The target was an antibiotic biosynthesis monooxygenase from Pseudomonadota: MSKKLYCIAEFAPKAGREQELFELLMSLEPLTLREDGCVRYRVTRQVKHQQAPTLSKFSIVFNEEWASIEAFEEHCKQPYIAEFFKKYVETPETALTDDCNVRVFSDQI

The starting antibody Fv, numbered sequentially along each chain, was: VH: QVQLVQSGAEVKKPGASVKVSCKAFGYDFIYSIIHWVRQAPGQGLEWVGWIVIFSGSTKYAQKFQGRVTMTRDTSISTAYMELSRLRSDDTAVYYCARSLSLSSSLAFDVWGQGTMVTVSS VL: DIQMTQSPSSVSASVGDRVTIACRASQDVRNFLNWYQQRPGKAPQLLIYAASNLQSGVPSRFSGSGSGTDFTLTINSLQPEDFATYYCQQDKKLPLTFGGGTKLEIK

The two are predicted to dock like this:
């Protein structure tokens, strides 16, 4: 069984830009779902709930599952991913985010 | 009302090029993927390729690689397909169609009216 | 490339009939399967996406089922406006590919 990689990519949208950021991130789903080794790739929004009283500034999250570390690494090298991060995360004039984190997890060590 | 409106019919000679336009109305164009699909007379549907509007990234079916170029101009909400070195078997109706980036599906939920391209000597 | 095979290639039926159209993929496409209707002289229109989800505005007499490699479009209580050609299409893997079509003729 190949070692799966679970990835949480979290975004803190700039004030007033949450819907725009969410829609742009959703636009990545069809492309990434067709990459080799992509098992799951879903952008979600934080839900306010009594059972989840602690809110994160990262109100938008990608829930990702990759068949291997190599598949995840190839994803990160895709030009469309690199261009998205450059324009909407890294370049102050066009950025839609105040912060971004990528966290990876495995259930098989 | 969401719609895609294509440029008019074209008659071309073999060896020429054609550029078809597809203008989007009624939705935010940057949140879409524009596909091009062709249909020869009396035949089925054939995917030519796509362009992701926010990035301009393209993918083409192998048989069109090297002859097709897909572009877009986001300032006028318009996608383009240019097919070069035309041959008689390129005679077809060329459709643009969108899939929404807001969905994990690539289903084509809106289609242009089609553009007939006729290639004849 | 994933090849999509439709059967039958044509069918004649009467108004009120139940019609079933089959689509088979050469590889597992999970639920990444769409159905389109094309009336003569018109652009195709989306009927079903993700194997079984009815597109907004499509009559409930249309339904889709299946997963993996075998899929079915069903039209319950056929209406005169259902005279058209029907295409399945996988969107799991590039290039996106269509079935050869099923022409539905009204007796």
């Amino acid at each position: 069984m190949s070692k799966k990689l679970y990835c949480i990519a979290e975004f803190a949208p700039k004030a007033g830009r949450e819907q725009e950021l969410f829609e742009l991130l959703m636009s990545l789903e069809p492309l990434t779902l067709r990459e080799d080794g992509c098992v799951r790739y879903r952008v979600t929004r934080q839900v306010k709930h009594q059972q989840a009283p602690t809110l994160s500034k990262f109100s938008i999250v990608f829930n990702e599952e990759w068949a291997s570390i190599e598949a995840f690494e190839e994803h990160c090298k895709q030009p469309y991913i690199a261009e998205f991060f450059k324009k909407y995360v890294e370049t102050p004039e066009t950025a839609l985010t105040d912060d971004c984190n990528v966290r990876v997890f495995s259930d098989q060590i | 009302q969401v719609q895609l409106v294509q440029s008019g019919a074209e008659v071309k000679k073999p060896g020429a090029s054609v550029k078809v336009s597809c203008k989007a109305f009624g939705y935010d164009f940057i949140y879409s993927i524009i596909h091009w699909v062709r249909q020869a007379p009396g035949q089925g549907l054939e995917w030519v390729g796509w362009i992701v509007i926010f990035s301009g990234s393209t993918k083409y079916a192998q048989k069109f690689q090297g002859r097709v170029t897909m572009t877009r101009d986001t300032s006028i909400s318009t996608a383009y397909m240019e097919l070069s070195r035309l041959r008689s078997d390129d005679t077809a109706v060329y459709y643009c169609a969108r899939s929404l980036s807001l969905s994990s599906s690539l289903a084509f939920d809106v289609w242009g009216q089609g553009t007939m391209v006729t290639v004849s000597s | 490339d994933i090849q999509m095979t439709q059967s039958p290639s044509s069918v004649s039926a009467s108004v009120g009939d139940r019609v079933t159209i089959a689509c088979r993929a050469s590889q597992d496409v999970r639920n990444f399967l769409n159905w389109y209707q094309q009336r003569p002289g018109k652009a195709p229109q989306l009927l079903i996406y993700a194997a079984s989800n009815l597109q907004s505005g499509v009559p409930s007499r249309f339904s889709g089922s299946g997963s993996g490699t075998d899929f079915t479009l069903t039209i319950n209580s056929l209406q005169p406006e259902d005279f058209a050609t029907y295409y399945c299409q996988q969107d799991k893997k590039l290039p996106l590919t269509f079935g050869g079509g099923t022409k539905l003729e009204i007796k």

Nothing was measured in the laboratory; all structures and effects on binding were computed.

The first step, VH S104G in CDR-H3, was predicted to benefit binding. Both serine and glycine hydrogen-bonded to target R34 through the backbone, so that bond needed no side chain. Nearby, VH S101 gained a hydrogen bond to the backbone of target M26 and contact with P30, while VH L102 lost M26. Glycine's flexibility may have let the loop settle differently. This variant became the template, the design on which further changes were made.

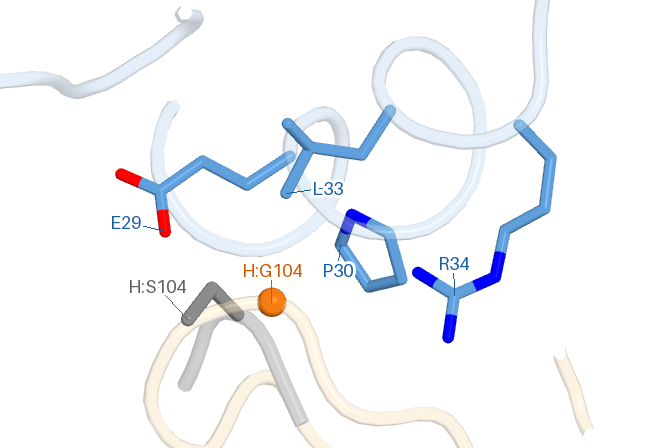
VH S104G is shown with the old residue in gray, the new one in orange, and target E29, P30, L33 and R34 in blue. The close-ups each come from a single predicted structure, whose polar contacts are dashed; some don't hold up in repeat predictions, and the text doesn't count them.

With VH G104F and VL R30M together, predicted affinity declined sharply. VH G104 had bonded to target R34, whereas VL R30, in CDR-L1, had only grazed target C38. The variant could not be placed reliably on the target. A bulky ring may have crowded CDR-H3, but neither change could be blamed alone, and both were dropped.

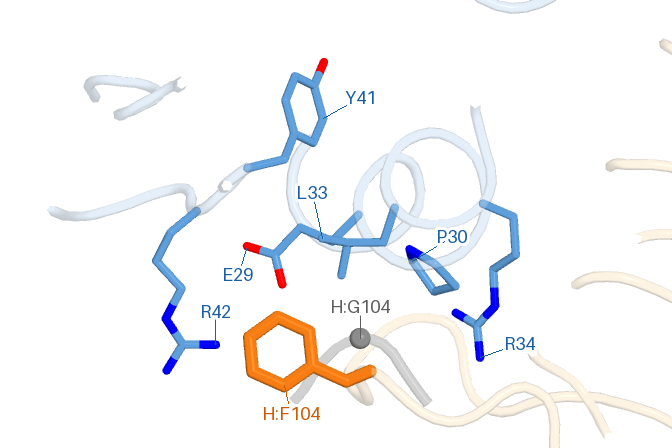
VH G104F is shown with target E29, P30, L33, R34, Y41 and R42.

VH V52F, in CDR-H2, brought a decline from the template in computed affinity. Valine had rested against target L31, and no dependable bound structure emerged with phenylalanine. The ring was possibly too large for the space beside that leucine. Valine stayed.

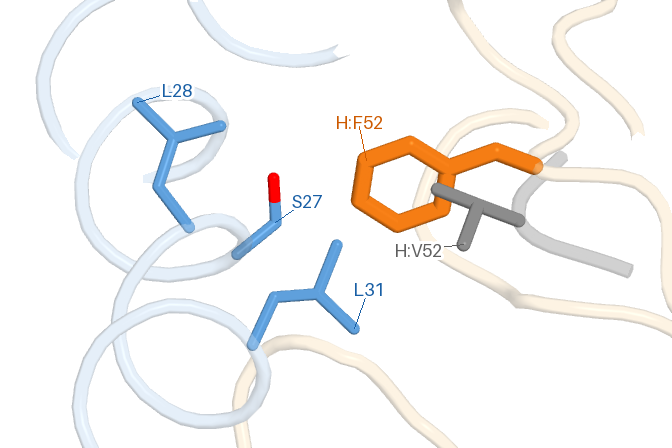
VH V52F is shown with target S27, L28 and L31.

For VH S55A, also in CDR-H2, modelled affinity was higher than the template's. Alanine kept serine's contact with target E83 and added Y80, whose ring may have suited a methyl group better than a hydroxyl. VH F54 also gained a backbone hydrogen bond to target K87, although that lysine now lay near the like charge of VH R72 in the framework. The change was carried forward.

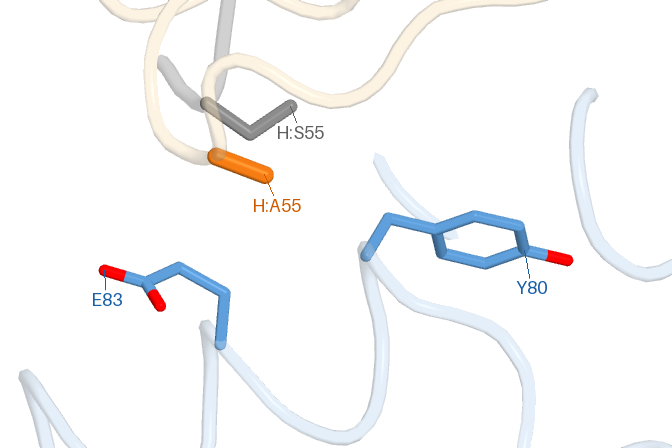
VH S55A is shown with target Y80 and E83.

In terms of predicted binding, VH Y31W in CDR-H1 was a setback. Tyrosine had lain against target E23 and L24; tryptophan kept L24 and reached Y88 but gave up E23. The larger ring apparently fitted this helical surface less well, and the template kept tyrosine.

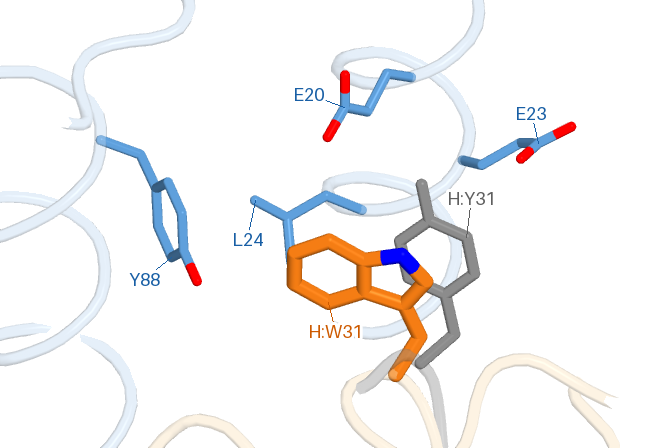
VH Y31W is shown with target E20, E23, L24 and Y88.

Carrying VH V52I, the binder was expected to attach about as firmly as the template. Isoleucine preserved the contact with target L31 and extended to Y80, without evident benefit. The site seemed to have room for one more carbon, though not for the ring tried earlier. The template was unchanged.

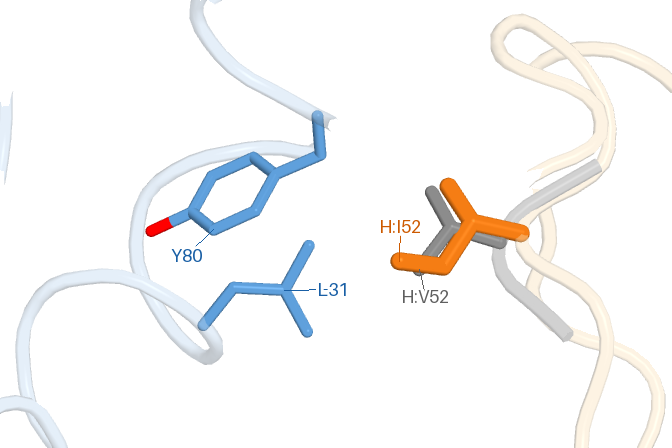
VH V52I is shown with target L31 and Y80.

VH F54N, in CDR-H2, was predicted to be highly detrimental to binding. Phenylalanine had nestled among target L24, L28, Y80, F84 and Y88, bridging two helical stretches, while its backbone bonded to K87. With asparagine, the binding arrangement was uncertain. A short polar amide presumably could not fill that hydrophobic patch, and phenylalanine was retained.

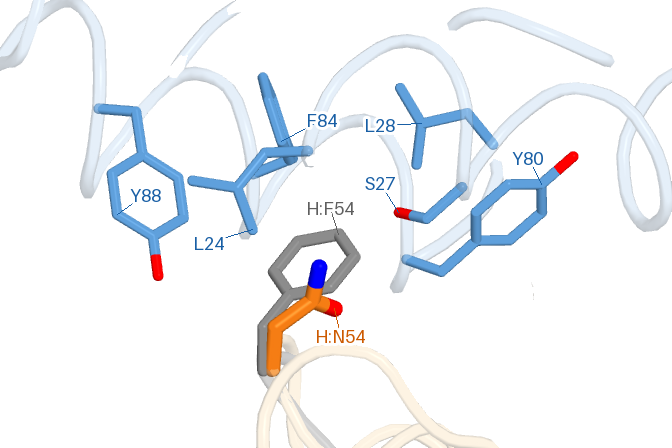
VH F54N is shown with target L24, S27, L28, Y80, F84 and Y88.

When VH D28T was paired with VH G104N, computed affinity held steady. VH position 28, in CDR-H1, made no lasting target contact with either side chain. VH G104 only brushed target P30 and R34 in this template, whereas asparagine met L33 and formed a backbone hydrogen bond to R34. These added contacts brought no net gain for the pair, and neither change was adopted at this step.

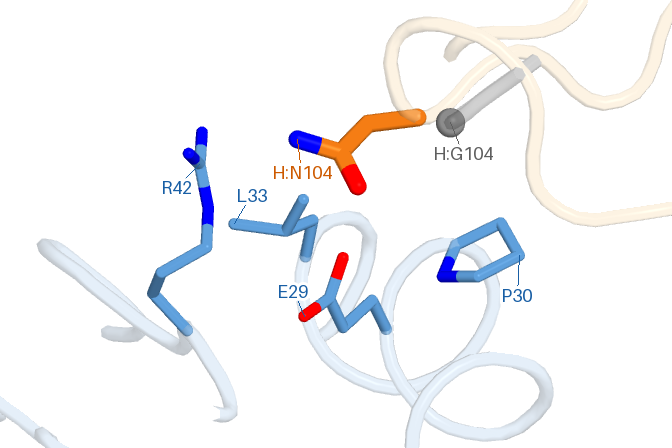
VH G104N is shown with target E29, P30, L33 and R42.

VH Y31R produced no real departure from the template's predicted affinity. Arginine lost tyrosine's contact with target L24 but stayed against E23 and formed a salt bridge with it. Charge pairing may have roughly repaid the lost hydrophobic contact. Tyrosine remained.

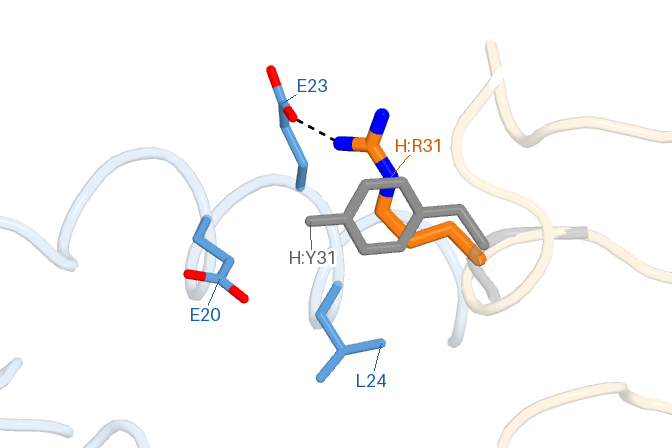
VH Y31R is shown with target E20, E23 and L24.

For VH D28T combined with VL F32W, modelled affinity was far higher than the template's. VH T28 still had no stable target contact, and tryptophan in CDR-L1 lay against target R34, as phenylalanine had. Elsewhere, VH I30 gained target L24 and VH Y31 gained E20, while VH S101 lost P30. Tryptophan's broad, electron-rich ring generally pairs well with arginine, a plausible reason for the gain. However, neither change was tried alone, and threonine may have influenced the neighboring CDR-H1 contacts. Both entered the template.

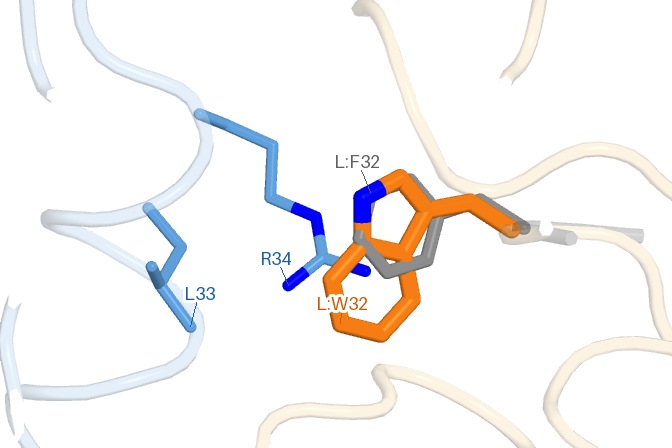
VL F32W is shown with target L33 and R34.

VH S105V, in CDR-H3, moved predicted binding backward. Either residue only skimmed target P30 and R34. VH S101 picked up contact with target P30 and a hydrogen bond to the M26 backbone, while VH I30 lost L24. These mixed shifts did not clearly explain the decline. Serine was kept.

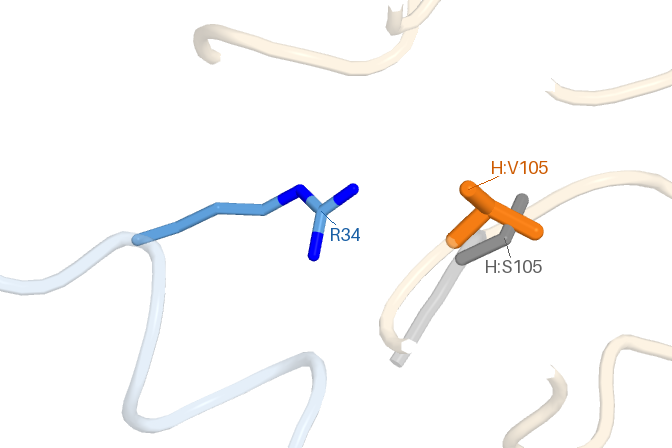
VH S105V is shown with target R34.

With VH S57I in CDR-H2, the binder was expected to hold the target more firmly. Serine had scarcely reached target P79 and Y80, whereas isoleucine settled against both. Covering those rings with a larger nonpolar side chain probably outweighed the loss of contact between VH A55 and target Y80. The change joined the template.

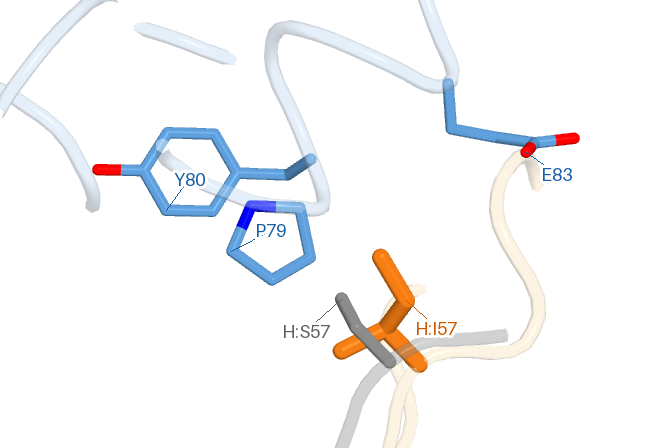
VH S57I is shown with target P79, Y80 and E83.

As far as predicted binding went, VH Y31V was neutral. Valine kept target E23 and L24 but no longer reached E20, and VH I30 lost L24. In possible compensation, VH F54 gained target Y80, and VH S101 gained contact with M26 and a hydrogen bond to E29. An aromatic ring thus seemed dispensable here, though the template retained it.

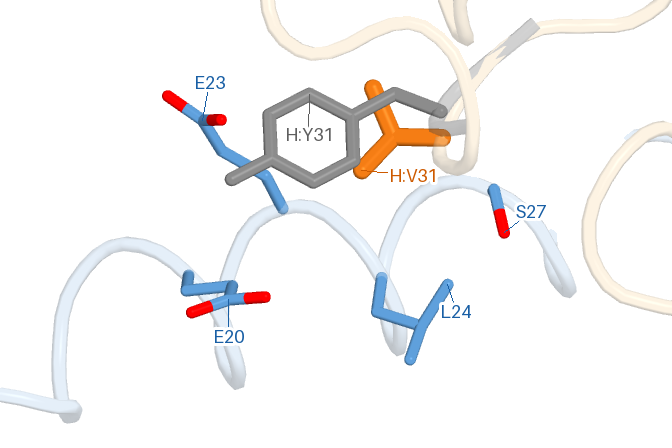
VH Y31V is shown with target E20, E23, L24 and S27.

For the VL D91S variant, altered in CDR-L3, computed affinity fell steeply. Aspartate had held target R34 through both a backbone hydrogen bond and a salt bridge. Serine preserved the backbone bond but replaced the bridge with an ordinary hydrogen bond, suggesting that the negative charge was what mattered. A new contact between VH S101 and target M26 did not make up the difference, and aspartate stayed.

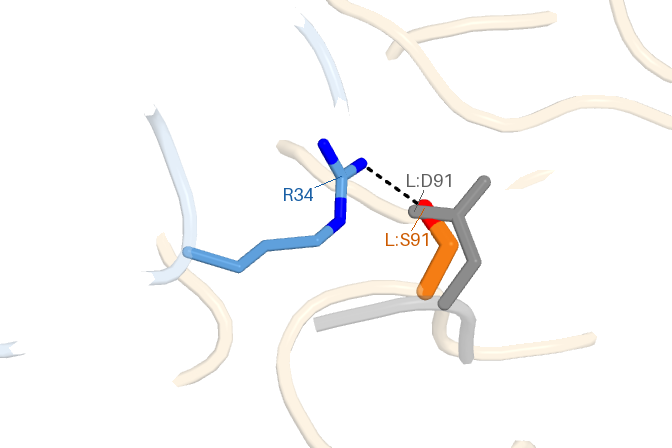
VL D91S is shown with target R34.

VH I57L left predicted affinity about level with the template's. Leucine covered target P79 and Y80 just as isoleucine had, so nonpolar bulk appeared to count for more than the position of the branch. Isoleucine was kept.

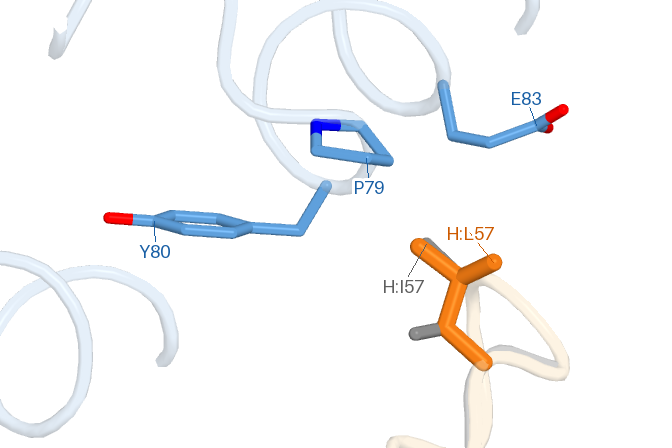
VH I57L is shown with target P79, Y80 and E83.

The best design overall combined VH D28T, S55A, S57I and S104G with VL F32W, and was predicted to bind far better than the start: VH: QVQLVQSGAEVKKPGASVKVSCKAFGYTFIYSIIHWVRQAPGQGLEWVGWIVIFAGITKYAQKFQGRVTMTRDTSISTAYMELSRLRSDDTAVYYCARSLSLSGSLAFDVWGQGTMVTVSS VL: DIQMTQSPSSVSASVGDRVTIACRASQDVRNWLNWYQQRPGKAPQLLIYAASNLQSGVPSRFSGSGSGTDFTLTINSLQPEDFATYYCQQDKKLPLTFGGGTKLEIK

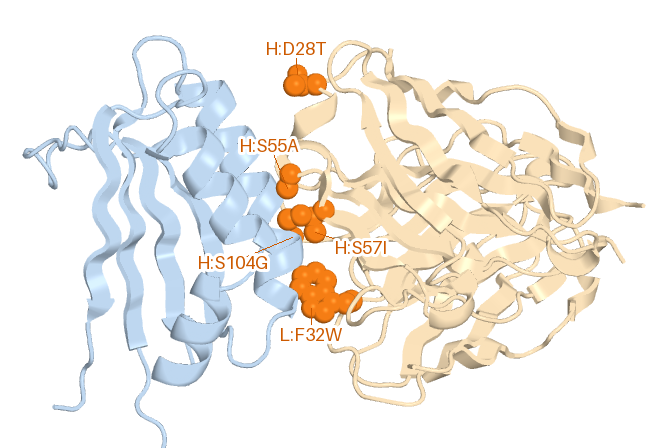
The whole final complex is shown with the target in pale blue, the binder in pale orange, and side chains that differ from the start as orange spheres.

Against this target, the predictions favored hydrophobic coverage of the helices and a charged partner for R34. The strongest preferences were for phenylalanine at VH 54, among target L24, L28, F84 and Y88, and aspartate at VL 91, paired with target R34. Around that arginine, they also favored glycine over serine at VH 104 and tryptophan at VL 32, the latter tested only alongside VH T28. VH L106 against target P30 and R34, and VH I33 and W50 against target L31, supported the interface but were never varied.

In CDR-H2, the predictions favored valine or isoleucine at VH 52, alanine at VH 55, and isoleucine or leucine at VH 57. VH 31 accepted tyrosine, arginine or valine, all of which touched target E23. The changes to avoid were a small polar residue at VH 54, loss of the charge at VL 91, phenylalanine at VH 52, tryptophan at VH 31, valine at VH 105, and the pairing of VH G104F with VL R30M.